Q: The target is a bacterial uridine kinase: MSDASPGGLPLIIGVAGGTGSGKTTVARAILERVGRERVLEITQDRYYADLKHLPLTTRNNRNYDHPDSIESSLLVHHLSCLKAGRSANLPIYDFTRHERRPEVEPVTAKPVVLVEGILIFALPEIRQLLDIKIFVDTDSDVRFIRRLKRDIDERGRTLESVVDQYLETVRPMHLEFVEPSKRWADVIIPEGGFNTVALDFLISRIEAHESTG

The starting minibinder is: SRTEELIEALKDLLSILRATRAKDISRSILMILLDMIRASVAPNPEFIKVRDQTMAQILKLMAQQ

This is the structural model for those sequences.
Amino acid sequence: MSDASPGGLPLIIGVAGGTGSGKTTVARAILERVGRERVLEITQDRYYADLKHLPLTTRNNRNYDHPDSIESSLLVHHLSCLKAGRSANLPIYDFTRHERRPEVEPVTAKPVVLVEGILIFALPEIRQLLDIKIFVDTDSDVRFIRRLKRDIDERGRTLESVVDQYLETVRPMHLEFVEPSKRWADVIIPEGGFNTVALDFLISRIEAHESTG
Amino acid sequence: SRTEELIEALKDLLSILRATRAKDISRSILMILLDMIRASVAPNPEFIKVRDQTMAQILKLMAQQ
């Protein structure tokens, strides 16, 4: 296997949780502990369907929290390639213009592939490619306020617009798709539960996979 | 902890609300925020203080409308 990682086939770790759950923080902690040279990080939101053929107003009003917003077949294809030790061309998404950029990010398989997103357990074809499934389980009030702060501070949104979007699409889609997908997790990290002990346990699982693999 | 994370989140919300002008947010949104804050419960004195401050700020904005 010319593209295979040392010690066998790549391990795919999925980190899911609602918006504002801290899933990105958990994913970053894993990446830092394992080592950036050994981990390929893939975020779900790279894979929003390319709607550049539609007016910007239409793209701005799309429900990006519904599973149909994700080109899941492309993510499945890329994960399948990486799991086989092959390379993939990752899409690059422009979140300001809500369109896929024409350039791609070529990547090669690494010993660990870390996939992060709100819907990665809700989509069966993606879920079944994940070797370890981690769900960050943060209460809705904390998640909402974290989302609000981030959107105001980093994305130039108004308080009213963030609350409107949350109630209209984010919360309903979370209740319908994200929260039920927690049932598929191998590990559930409760609010405030991610610490050095939890991280050490995850790392030992990764090392055990590499030893057998 | 959950309580500590909730306290920090409420402090962030309070800061946002203090920077918000009454003309820039609808009464219906303020009511929704108030209901969410009332539903948040922790038996921690700092949480209760920050929650009460946040609710008071929401009521202040509503009074200015």

A: Every structure and outcome here comes from computation, and none is confirmed by experiment.

Q: The first trial is E5Y/M36Q. What do those binder residues touch, and what happens?

A: E5, in helix 1, forms a salt bridge with target R146 near the like-charged E191, while M36, in helix 2, rests against target F144 and I145. With both changed, predicted binding is weaker. No reliable pose emerges, but a bulky ring at 5 or a polar amide at 36 may fit poorly.

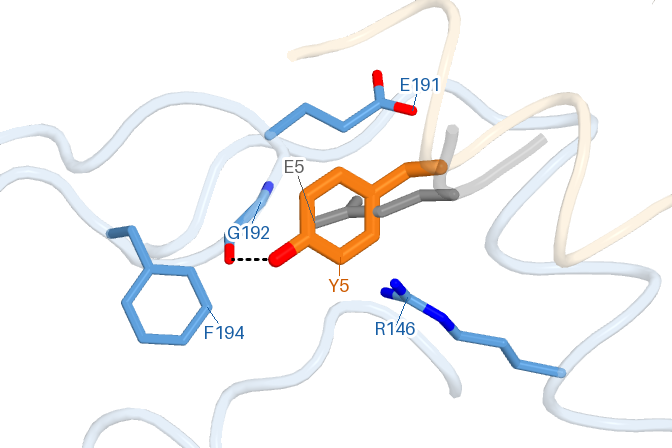
E5Y near target R146 and E191, with the old side chain gray, the new one orange and target residues blue. Here and below, any dashes link polar atoms that lie close in one sampled model; the text follows the consensus of the predictions, so the two can differ.

Q: What about E5I/A9M?

A: Binder E5 pairs with target R146, and A9, a helical turn along, touches target I145. The variant scores below the parent sequence. Its placement is uncertain, though branching at 5 or extra length at 9 could crowd helix 1.

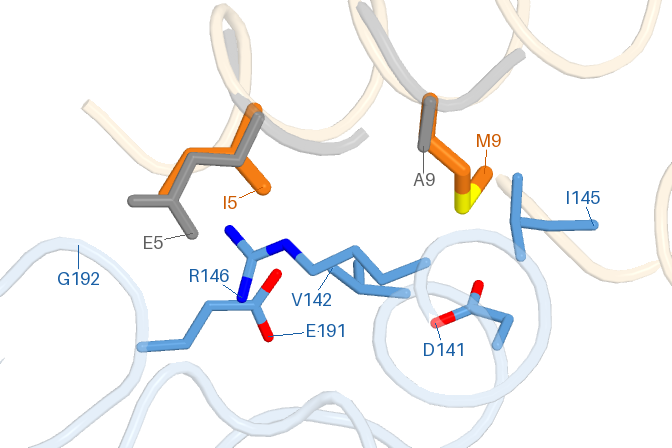
E5I/A9M beside target V142, I145, R146 and E191.

Q: And I29W/I32K, in helix 2?

A: Binder I29 lies against target E160 and V163, and I32 against target L167. This pair is expected to reduce affinity sharply. There is no dependable structure, but tryptophan may be too large at 29, and lysine may suit the nonpolar L167 poorly.

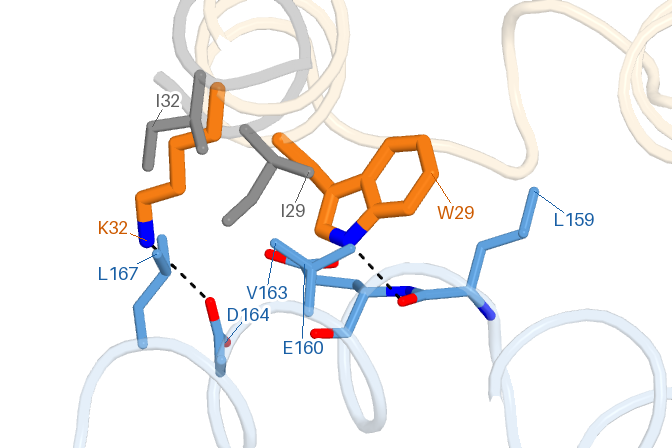
I29W/I32K with target E160, V163 and L167.

Q: How does D12F/L33I fare?

A: Binder D12 contacts target K149, while L33 sits against target F144 and L159. The variant underperforms in silico and has no clear pose. Possibly it misses the negative charge near K149, or isoleucine branches too close to the backbone to fit as leucine does.

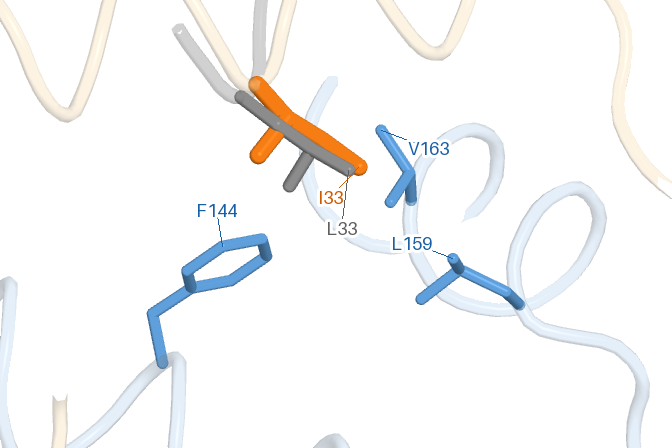
L33I beside target F144, L159 and V163.

Q: What does I16Q/D24H do?

A: Binder I16, in helix 1, touches target K149, I152 and L159, whereas loop residue D24 only grazes target E160. Predicted binding is much weaker. Lost hydrophobic packing at 16 is a plausible cause, but the pose is unresolved and the two effects cannot be separated.

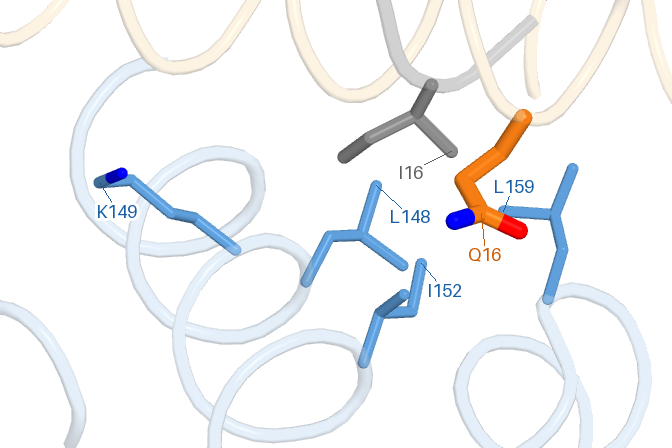
I16Q among target L148, K149, I152 and L159.

Q: And R2K/A9W?

A: Binder R2, in helix 1, forms salt bridges with target D139 and D141 and touches E191; binder A9 faces target I145. The result scores far below the parent sequence, without a trustworthy pose. Lysine may not reproduce arginine's reach, and tryptophan may lack room at 9.

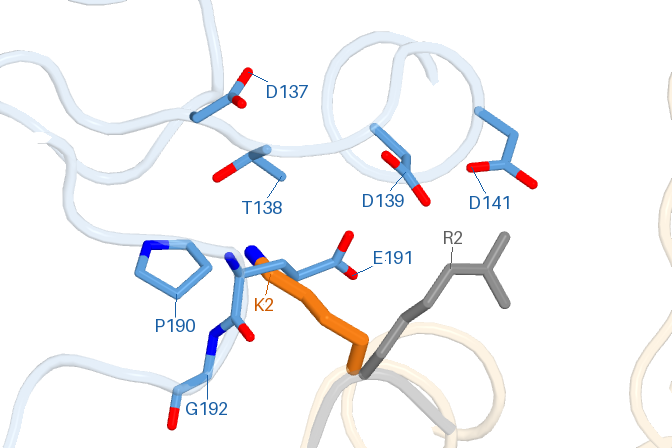
R2K laid onto the earlier design's pose, near target D139, D141 and E191.

Q: What happens with S26M/L33K?

A: Binder S26, in the loop, hydrogen-bonds to target E160, including through the backbone, and L33 meets target F144 and L159. The changes are predicted to weaken binding greatly. The new contacts are unclear, but losing serine's hydroxyl and burying a charge could both be costly.

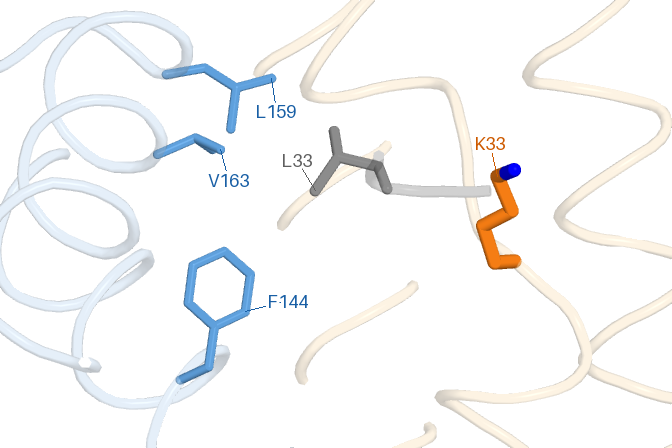
L33K laid onto the earlier design's pose, by target F144, L159 and V163.

Q: What about E5D/I25V?

A: Binder E5 pairs with target R146 near E191, and loop residue I25 leans on target L159. Predicted binding is much stronger, so this becomes the parent sequence. D5 and V25 keep the same partners, while binder I16 loses target L159. Shorter side chains may settle more easily, but the contacts do not explain so large a gain.

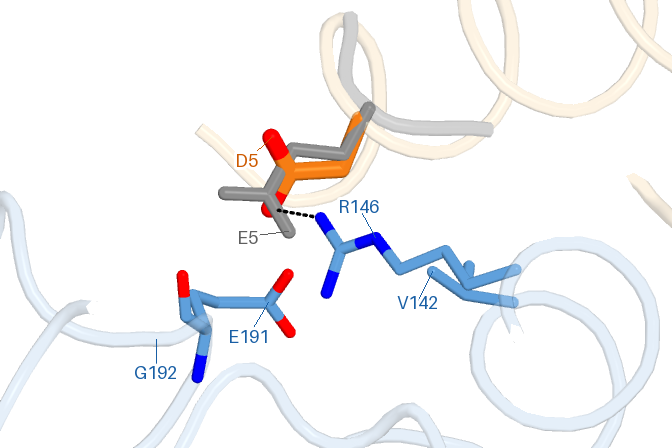
E5D beside target V142, R146 and E191.

Q: How does R2N/D12H compare with that?

A: Binder R2 bridges to target D139 and D141, and D12 lies against target K149. The variant underperforms badly in silico, with no settled placement. Both changes remove a charge that complements the nearby target surface, which may account for it.

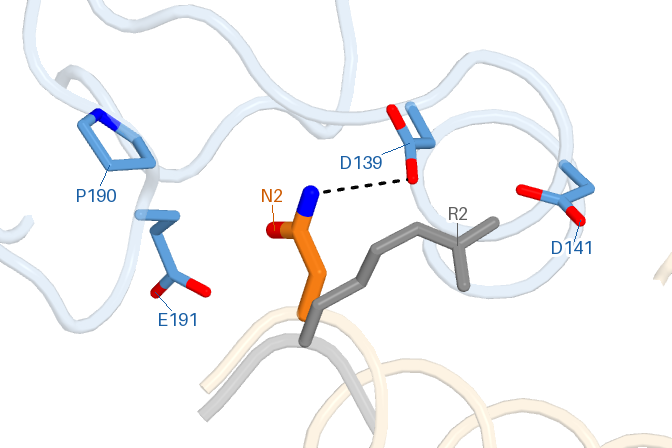
R2N near target D139, D141 and E191.

Q: And S1H/I29Y?

A: Binder S1, at the chain's tip, has no consistent partner, while I29 touches target E160 and V163. The pair is expected to reduce affinity greatly. No pose is reliable, but the result echoes the I29W pairing, suggesting little room for a ring there.

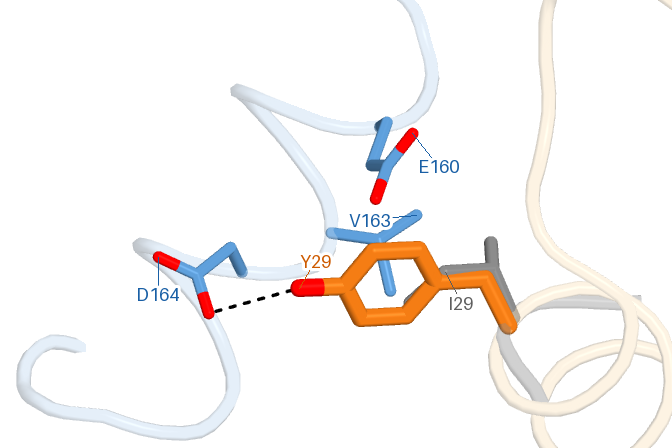
I29Y beside target E160, V163 and D164.

Q: What comes of D5A/I29S?

A: Binder D5 pairs with target R146 near E191, and I29 meets target E160 and V163. This variant scores above the parent sequence and replaces it. A5 gives up the salt bridge and rests on E191, while S29 hydrogen-bonds to E160 and still touches V163. Binder M36 gains packing against target D141 and I145, and R2 loses target E191. Relief of charge repulsion, the new hydrogen bond, or both may be responsible.

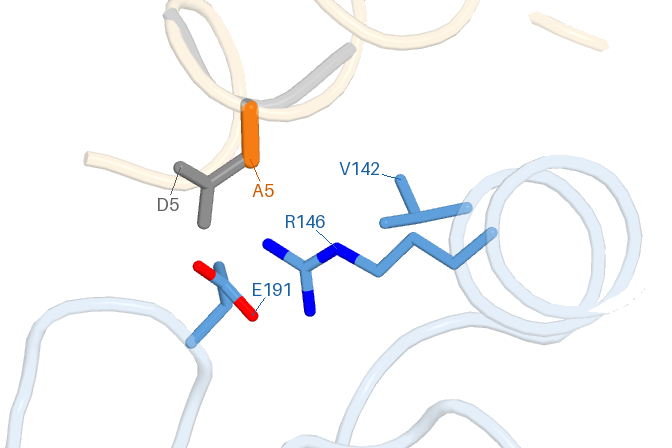
D5A with target V142, R146 and E191.

Q: What about L13R/L33R?

A: Binder L13, in helix 1, contacts target I145, and L33 contacts target F144 and L159. Predicted binding is far weaker, and no convincing complex forms. That hydrophobic surface probably cannot compensate for burying charged arginines.

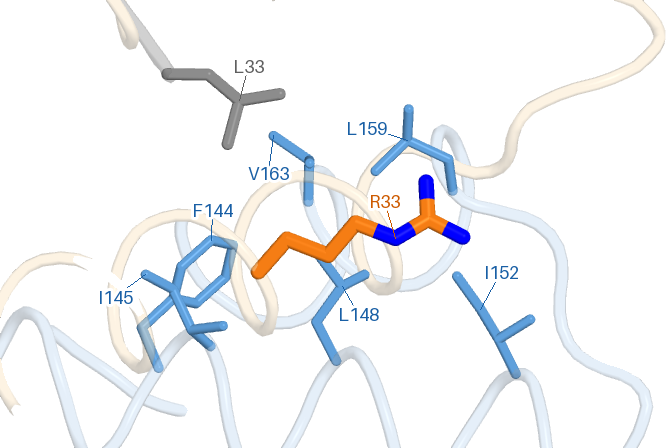
L33R laid onto the earlier design's pose, among target F144, I145, L148 and L159.

Q: And L13M/I32D?

A: Binder L13 touches target I145, and I32 now lies against target V163 and L167. The variant scores far below the parent sequence. M13 reaches target I145 and L148, while D32 retains only L167. Binder M36 trades target D141 and I145 for Y166, L10 gains target I145, and S29 hydrogen-bonds to target D164. A carboxylate against nonpolar residues may outweigh those additions, though methionine could contribute too.

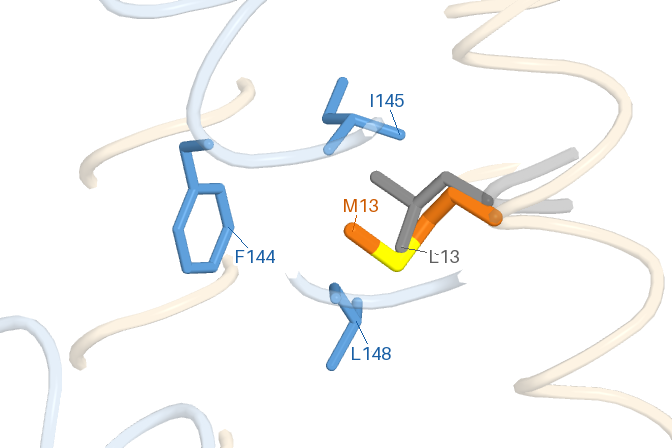
L13M beside target F144, I145 and L148.

Q: How does R2K/L33K do?

A: Binder R2 now pairs with target D139, and L33 sits on target F144 and L159. The combination is predicted to weaken binding severely. The pose is uncertain, but a buried charge at 33 is again plausible; the share due to R2K is unknown.

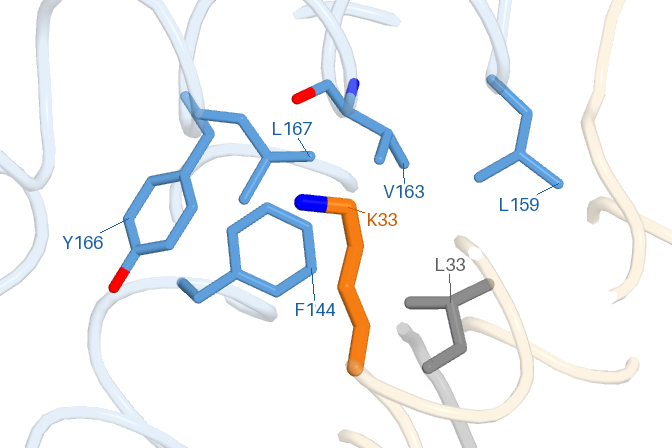
L33K laid onto the earlier design's pose, near target F144, L159 and Y166.

Q: What happens with L10Y/I32W?

A: Binder L10, in helix 1, only brushes target I145, while I32 contacts target V163 and L167. These changes are expected to enhance affinity, and both carry forward. Y10 lies against target D141 and I145 and hydrogen-bonds to D141. W32 spreads across target F144, Y166 and L167, and binder A9 gains target V142. Either ring, or both, may help by covering surface the smaller residues leave open.

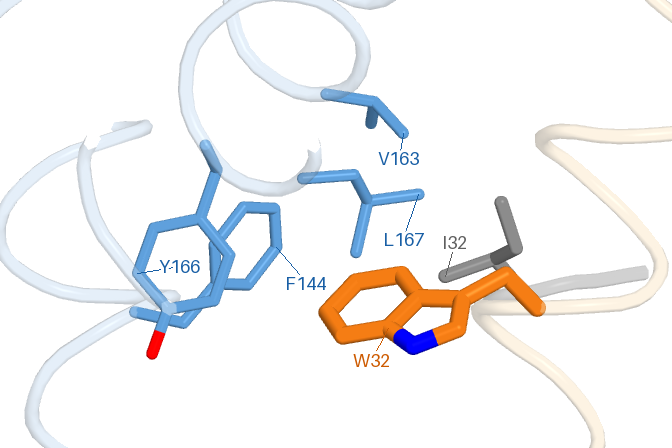
I32W with target F144, V163, Y166 and L167.

Q: And L33K/M36Q?

A: Binder L33 meets target F144 and L159, and M36 meets target D141, F144 and I145. Predicted binding is much weaker. The binder shifts: K33 forms salt bridges with target E160 and D164, and Q36 scarcely reaches the target. Binder L30, L34 and I37 find new packing, but R2, V25 and S26 lose contacts. The polar replacements seem to pull helix 2 out of its hydrophobic seat, at a cost the salt bridges do not repay.

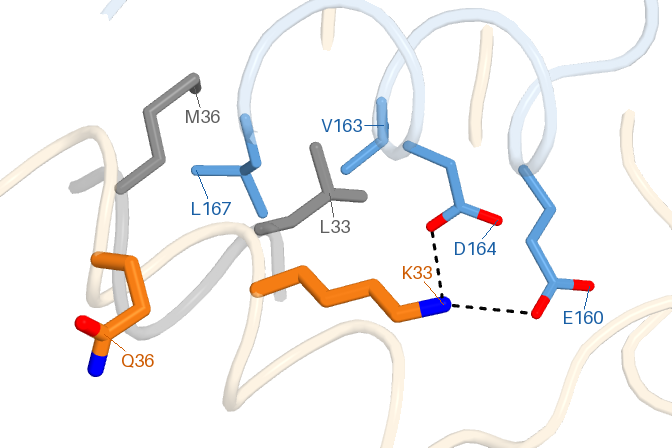
L33K/M36Q with the old binder laid onto the new pose, near target E160, V163, D164 and L167.

Q: What about T20V/D24K, in the loop?

A: Binder T20 touches target L159, and D24 only skims target E160. Predicted binding is essentially unchanged, so the parent sequence stays. V20 and K24 keep those same contacts, probably because valine matches threonine's shape and position 24 is largely exposed to solvent.

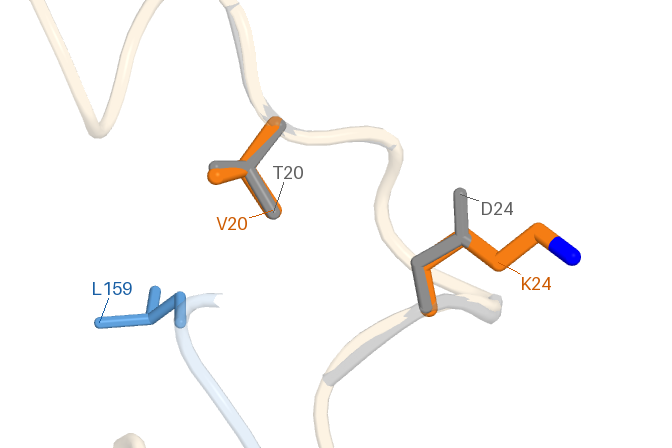
T20V/D24K near target L159.

Q: Which design comes out best overall?

A: The one carrying E5A/L10Y/I25V/I29S/I32W, which far outperforms the start in silico: SRTEALIEAYKDLLSILRATRAKDVSRSSLMWLLDMIRASVAPNPEFIKVRDQTMAQILKLMAQQ

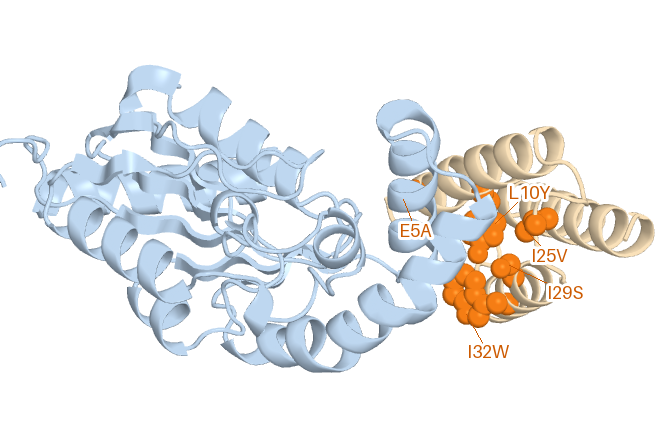
The whole final complex, with the target pale blue, the binder pale orange and side chains that differ from the start as orange spheres.

Q: What does this target want from a binder?

A: The predictions favor a hydrophobic core, with binder L13, I16, L33 and M36 covering the target helices around F144, I145, I152 and L159, and valine at 25 against L159. They favor aromatic rings at binder 10 and 32: tyrosine bonding to target D141, and tryptophan spanning target F144, Y166 and L167. Around that core, they favor arginine at 2 for target D139, serines at 26 and 29 for target E160, and small side chains at 5 and 9.

They disfavor bulk at binder 5, 9 and 29, charge at 13, 32 and 33, and polar replacements at 16 and 36, while loop positions 20 and 24 look more tolerant. Since every trial pairs two changes, each preference at a single position remains an inference.